The target is an antitoxin VbhA domain-containing protein from Rathayibacter, possibly just one domain of the full protein. Its site is mostly helical and highly charged: arginines and glutamates lie among a few nonpolar residues, with loops alongside.

Target sequence: MSFNSRRWQVRTIVARVQATAAVGTAGLDTAARADRKLEILRIADGVDAGRVSNDEAVAAFERLAEELRPHSEGSLGSAGC

The binder is an antibody Fv, starting from: VH: QVQLVQSGAEVKKPGSSVKVSCKASGGDFYLHSFSWVRQAPGQGLEWMGWILALSGRTNYAQKFQGRVIITADESSNTAYMELNSLKSEDTAVYYCAKEGDYSRPSSSSSFFSVLAIWGQGTMVTVSS VL: DIVLTQTPLSLPVSLGDQASISCRSSQSLLHSNGNTYLHWYLQKPGQSPKLLIYKVSNRDSGVPDRFSGSGSGTDFTLKISRVEAEDLGVYFCSQSTKTGRITFGAGTKLELK

H: and L: mark the antibody's heavy and light chains, each numbered sequentially, and unprefixed residues belong to the target. All structures and outcomes here are computational predictions, not experimental measurements. Each candidate is built on, and compared with, the best design so far, called the reference.

Can I order H:F112→T with L:T99→I without worrying about losing binding?

Prediction: Yes, binding should improve. In CDR-L3, L:T99 only grazes H71, whereas isoleucine rests against R63, E66 and E67, plausibly using the nonpolar stems of these charged residues. H:112 has no lasting contact either way. The pose shifts, bringing H:Y30 against R42 and H:F111 against E66. Neither swap can take sole credit, and both enter the reference.

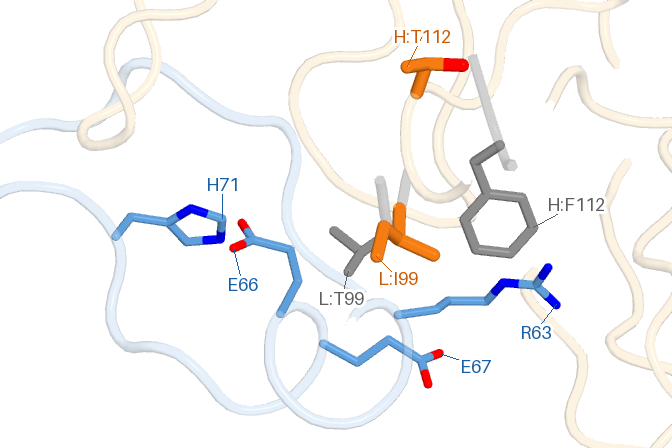
L:T99→I and H:F112→T near R63, E66, E67 and H71, with old side chains gray, new ones orange and target residues blue. Dashes in these pictures mark polar contacts in a single prediction; the discussion ignores those that don't recur across predictions.

Does L:H31→N make the binder stick better to the target?

Prediction: Yes, it improves modelled binding. The CDR-L1 histidine hydrogen-bonds to E66, and asparagine keeps that bond while also reaching R69. An amide can both donate and accept hydrogen bonds, which may suit this acid and base pair. The pose adjusts, H:S110 gains a hydrogen bond to E62, and the swap is kept.

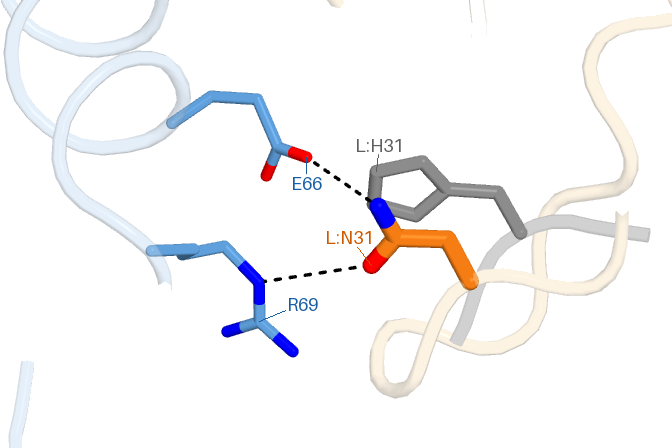
L:H31→N beside E66 and R69.

Does L:I99→R with L:G100→F weaken or strengthen the association?

Prediction: It is expected to weaken it greatly. Arginine gives up the isoleucine's contacts with R63, E66 and E67 and merely brushes H71. The neighbouring phenylalanine settles against R63 and E67 in a shifted pose, where glycine had no stable contact, but the pair is dropped.

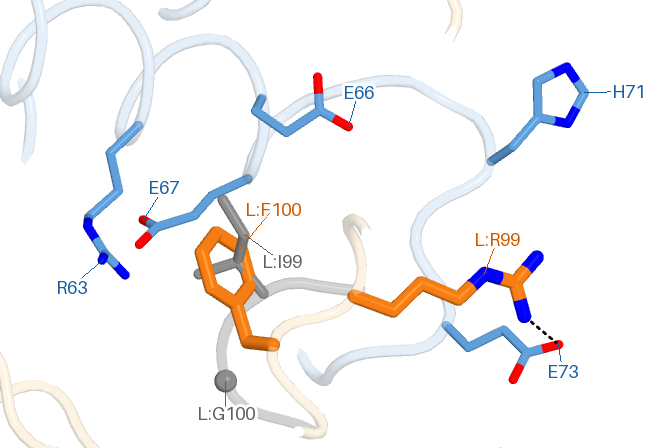
L:I99→R and L:G100→F with R63, E66, E67 and H71.

How does L:I99→R alone compare with the reference in affinity?

Prediction: It falls far short in the model. Arginine might seem a natural partner for E66 and E67, yet it forms no salt bridge and only skims R69 and H71. The binder moves, and H:S110 loses its bond to E62. This swap suffices for a large loss, probably by giving up the isoleucine's packing.

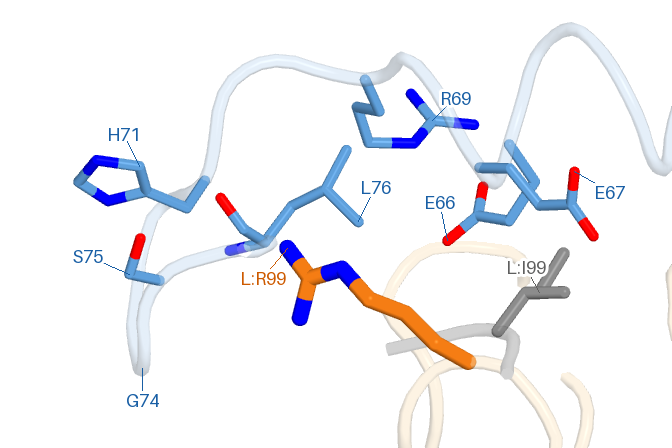
L:I99→R near E66, E67, R69 and H71.

Can I safely order L:I99→R together with L:I102→T?

Prediction: No, binding likely drops. This time arginine hydrogen-bonds to the backbone of E67 and H:L31 gains contact with E56, but the isoleucine's packing is again missing. L:102, also in CDR-L3, stays clear of the target with either side chain. The reference stands.

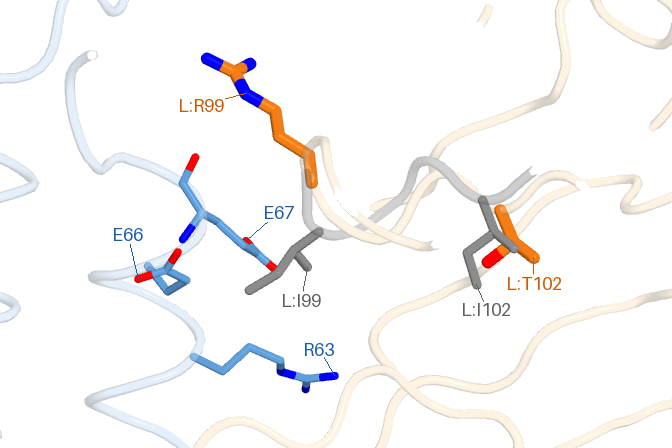
L:I99→R and L:I102→T with R63, E66 and E67.

Do H:Y102→V and H:S108→D help the binder stick?

Prediction: No, computed binding stays roughly where it was. In CDR-H3, the tyrosine lies against A59 and hydrogen-bonds to R63, while the serine just reaches E62. Neither replacement holds a contact. These losses do not explain the unchanged outcome, and neither swap is kept.

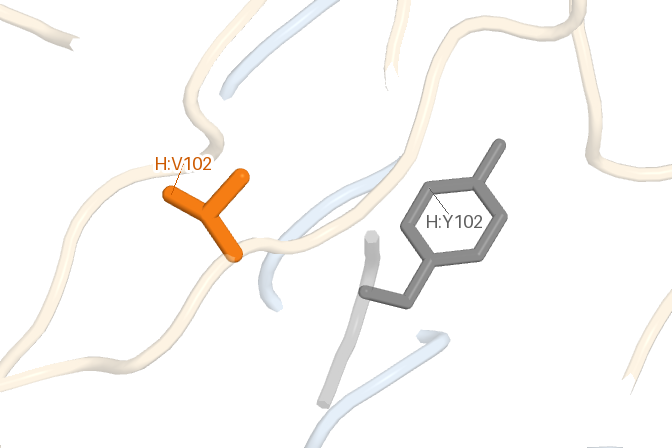
H:Y102→V, with the old binder laid onto the new pose and no target residue close enough to draw.

Does H:R57→W with L:N33→R strengthen or weaken the association?

Prediction: It should weaken it sharply. H:R57, in CDR-H2, forms salt bridges with E39 and E67, despite lying against the like-charged R36. Tryptophan touches E66 and E67 but offers no charge. In CDR-L1, L:N33's hydrogen bond to E66 gives way to an arginine close to the positive R69. The pose shifts, pulling H:L54 off R42 and moving H:S55's bond from E39 to E67. Either swap could be responsible.

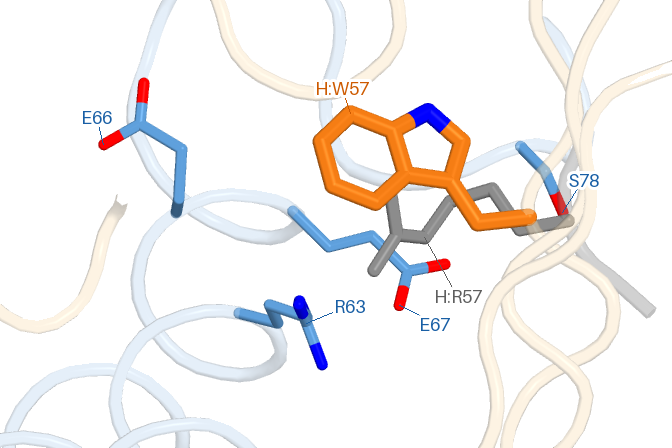
H:R57→W near R63, E66 and E67, with the old binder laid onto the new pose.

How does a candidate with H:S33→F, H:S55→D and L:L30→M compare with the reference?

Prediction: Its expected affinity is far lower. No reliable pose emerges, so the new contacts are unknown. In the reference, H:S33 grazes R63, L:L30 has no lasting contact, and H:S55 hydrogen-bonds to E39. An aspartate there could repel E39, though the three swaps cannot be separated.

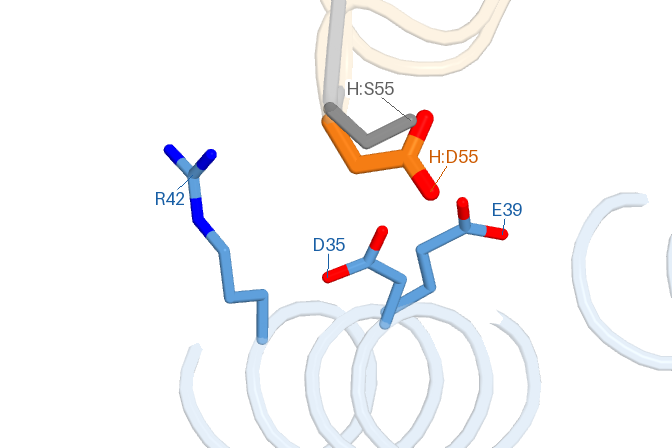
H:S55→D near D35, E39 and R42, with the variant laid onto the earlier design's pose.

Can I order H:S109→R with L:T97→V and keep binding?

Prediction: Yes, binding should hold steady. H:S109 in CDR-H3 only brushes E66, and arginine finds no stable partner. In CDR-L3, valine turns a glancing contact with H71 into closer packing, and H:L31 picks up E56. These small changes bring no net gain, so the reference remains.

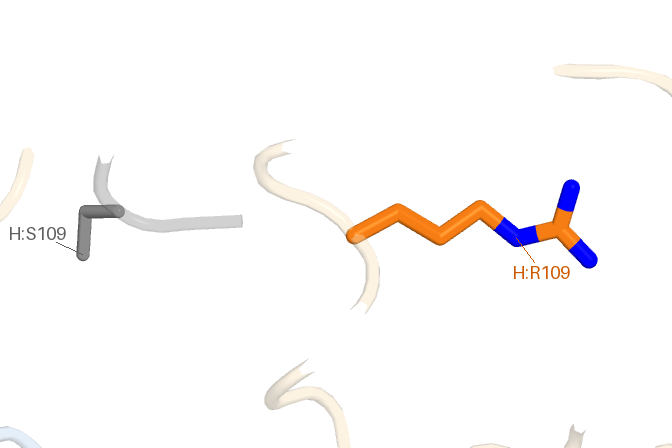
H:S109→R, with the old binder laid onto the new pose and no target residue near enough to show.

Do H:S33→I, H:L54→P and H:S109→P make the binder stick better?

Prediction: No, they make predicted binding worse. H:I33 sits more closely against R63 than serine did, and H:P109 meets E62. However, H:L54 in CDR-H2 covers E39, R42 and I43 and hydrogen-bonds to R42 through its backbone, while proline, which lacks a backbone NH, scarcely reaches R42. The shifted pose also breaks the links from H:S55 to E39, H:E74 to R42 and H:S110 to E62. Losing the leucine is a plausible cause, though it is not isolated.

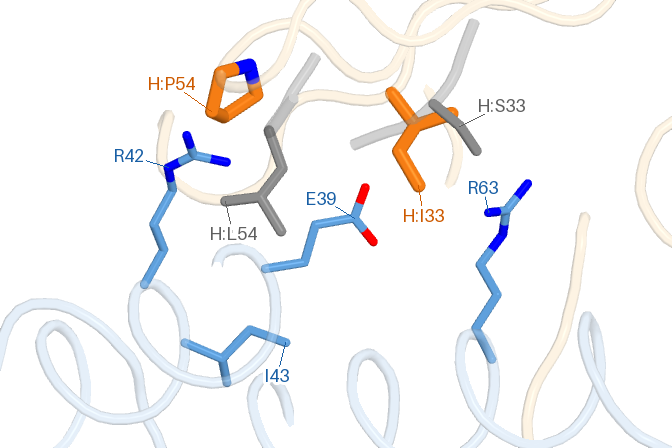
H:L54→P and H:S33→I with E39, R42, I43 and R63.

Does H:L54→F with L:I99→S weaken or strengthen the association?

Prediction: It likely weakens it. Phenylalanine preserves the leucine's contacts, including the backbone bond, but serine only grazes E67 where isoleucine spanned R63, E66 and E67. The binder shifts, parting H:Y30 from R42 and H:S110 from E62. The contacts point toward the serine, although the larger ring may contribute.

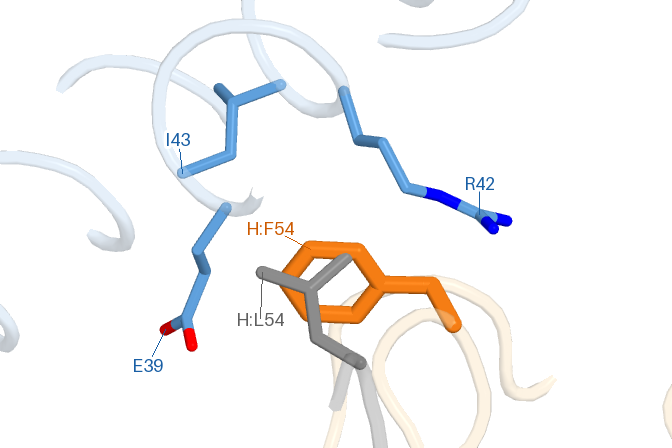
H:L54→F against E39, R42 and I43.

How does H:W50→R with H:S109→K compare in affinity?

Prediction: It falls short of the reference in the model. In CDR-H2, arginine makes a salt bridge with E67, which the tryptophan hardly reached. Lysine at H:109 holds no contact. The pose moves and H:S110 loses its bond to E62, so an added salt bridge is no guarantee of a better interface.

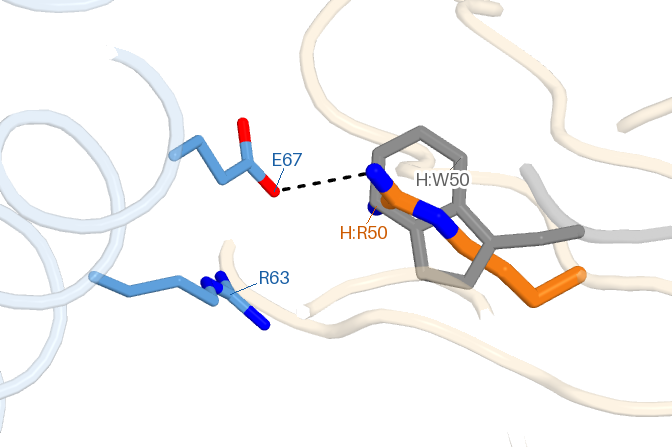
H:W50→R near R63 and E67.

Can I order H:S33→I, H:S109→N and L:L30→I without risking binding?

Prediction: Yes, binding should improve. The CDR-H1 isoleucine again leans on R63, this time with H:L54 intact. Neither H:N109 nor L:I30 engages the target. In the adjusted pose, H:Y30 meets R51, H:W50 meets E67 and H:L52 meets E39. H:I33 offers the most direct explanation, but the gain belongs to the trio, and all three are carried forward.

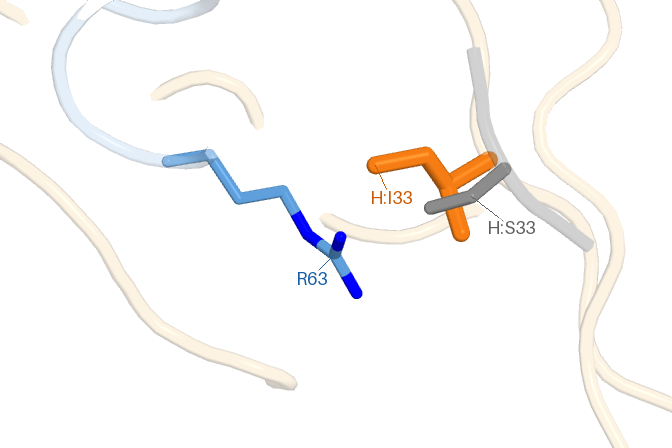
H:S33→I beside R63.

Do H:R57→K and L:K98→R tighten the binder's hold?

Prediction: No, they make computed binding much worse. Both swaps preserve charge, yet no dependable pose is found. In the reference, H:R57 bridges E39 and E67, and L:K98 in CDR-L3 lies against H71. Lysine may be unable to span both glutamates as arginine's broad guanidinium group does, though the light-chain swap could also matter.

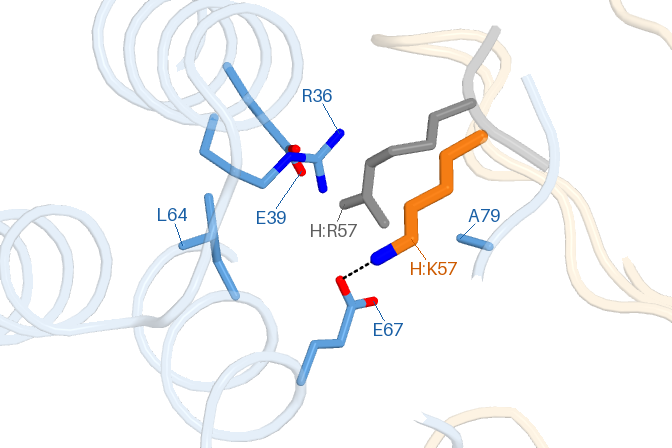
H:R57→K near R36, E39 and E67.

On the updated reference, does L:I99→R strengthen or weaken the association?

Prediction: It is expected to weaken it greatly. The isoleucine now rests on E67 only, and arginine leaves that spot to lie against H71 and hydrogen-bond to it. As the pose shifts, H:N109 reaches E62 and H:S113 bonds to R63, but H:L54 loses E39. The new contacts apparently cannot make up for the old arrangement.

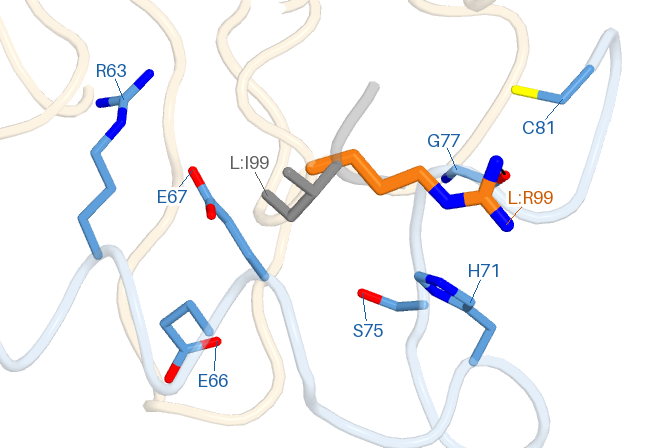
L:I99→R with R63, E66, E67 and H71.

How does H:S55→V with H:R57→Q compare with the reference?

Prediction: Its modelled affinity falls far short. The pose is too uncertain to read, but valine lacks the hydroxyl that serine offers E39, and glutamine cannot form salt bridges with E39 or E67. Together the swaps probably strip CDR-H2 of its polar grip.

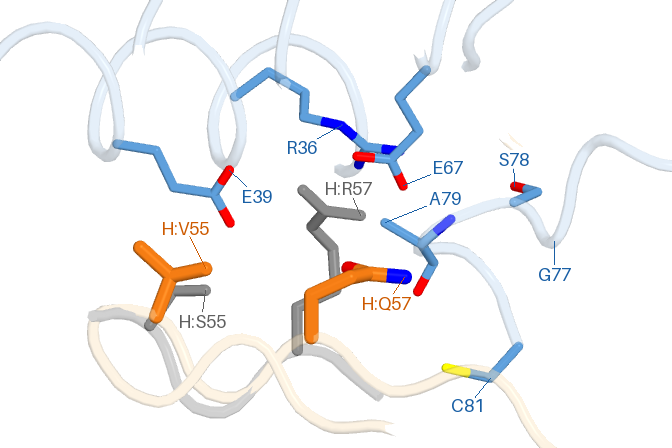
H:S55→V and H:R57→Q near R36, E39 and E67, with the variant laid onto the earlier design's pose.

Can I order H:L54→H without worrying about losing binding?

Prediction: No, binding likely drops. Histidine keeps the contact and backbone bond with R42 but lets go of E39 and I43, and H:S55 loses its bond to E39. The shifted pose brings H:S110 against V58 and A59, and H:F111 against A59, without making up the difference. A polar ring seems a poorer match for I43 than leucine.

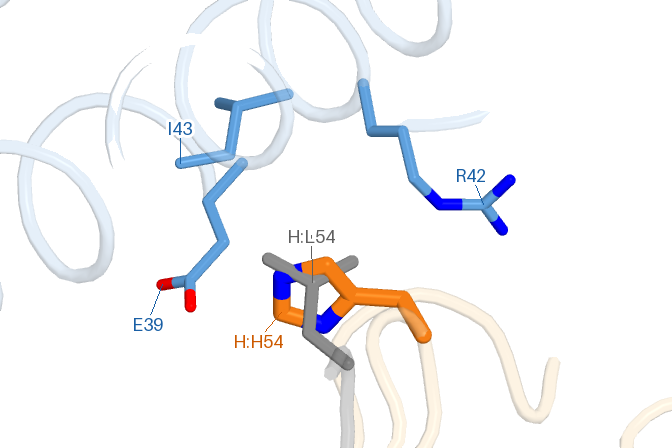
H:L54→H with E39, R42 and I43.

Do H:L31→M and L:G100→F make the binder stick better?

Prediction: Yes, they improve predicted binding. In CDR-H1, leucine touches V52 and E56, whereas flexible methionine lies against V52 and I43, a more fully nonpolar setting. L:F100 adds contact with E67 where glycine had none, this time with L:I99 retained. H:S110 and H:F111 gain A59, while H:L52 leaves E39. Both swaps are kept and share the credit.

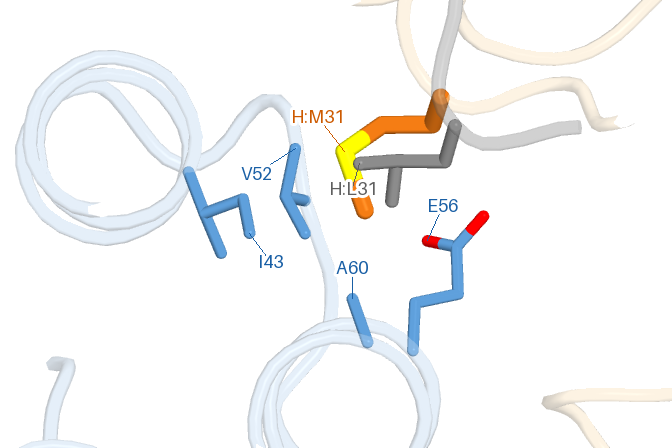
H:L31→M among I43, V52, E56 and A60.

That candidate is the best overall, and it is predicted to bind far better than the start, with a confidently modelled interface. It carries H:L31→M, H:S33→I, H:S109→N, H:F112→T, L:L30→I, L:H31→N, L:T99→I and L:G100→F.

Final sequence: VH: QVQLVQSGAEVKKPGSSVKVSCKASGGDFYMHIFSWVRQAPGQGLEWMGWILALSGRTNYAQKFQGRVIITADESSNTAYMELNSLKSEDTAVYYCAKEGDYSRPSSSNSFTSVLAIWGQGTMVTVSS VL: DIVLTQTPLSLPVSLGDQASISCRSSQSLINSNGNTYLHWYLQKPGQSPKLLIYKVSNRDSGVPDRFSGSGSGTDFTLKISRVEAEDLGVYFCSQSTKIFRITFGAGTKLELK

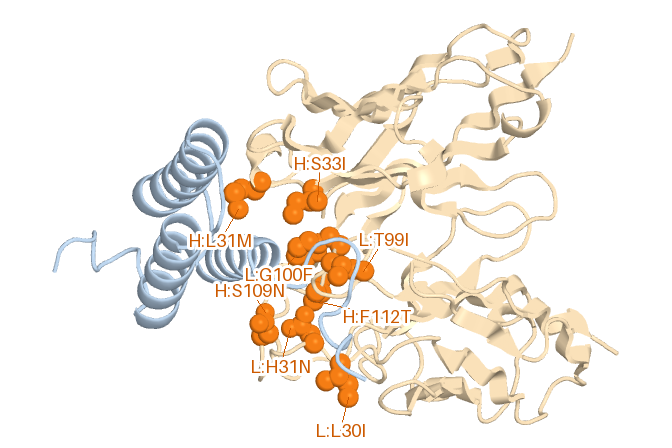
The final complex, with the target pale blue, the binder pale orange and side chains that differ from the start as orange spheres.

For this target, the predictions favor a polar grip surrounded by nonpolar packing. The grip comes from arginine at H:57, bridging E39 and E67, serine at H:55, bonding to E39, and asparagine at L:31, bonding to E66. Salt bridges from H:D28 to R51, H:E74 to R42 and H:E99 to R63 also appear, though these positions are never varied.

The favored packing uses leucine at H:54 over E39, R42 and I43, methionine at H:31 on I43 and V52, isoleucine at H:33 on R63, and phenylalanines at L:100 on E67 and at H:111 along the helix from A59 to E66. Isoleucine is also preferred at L:99, although it is not among the final model's main contacts.

The predictions argue against arginine at L:99, histidine at H:54 and, from combined swaps only, replacing H:R57 or H:S55. Adding positive charge simply because glutamates are nearby never improves a candidate here, whereas covering the stems of the target's charged side chains repeatedly accompanies a predicted gain.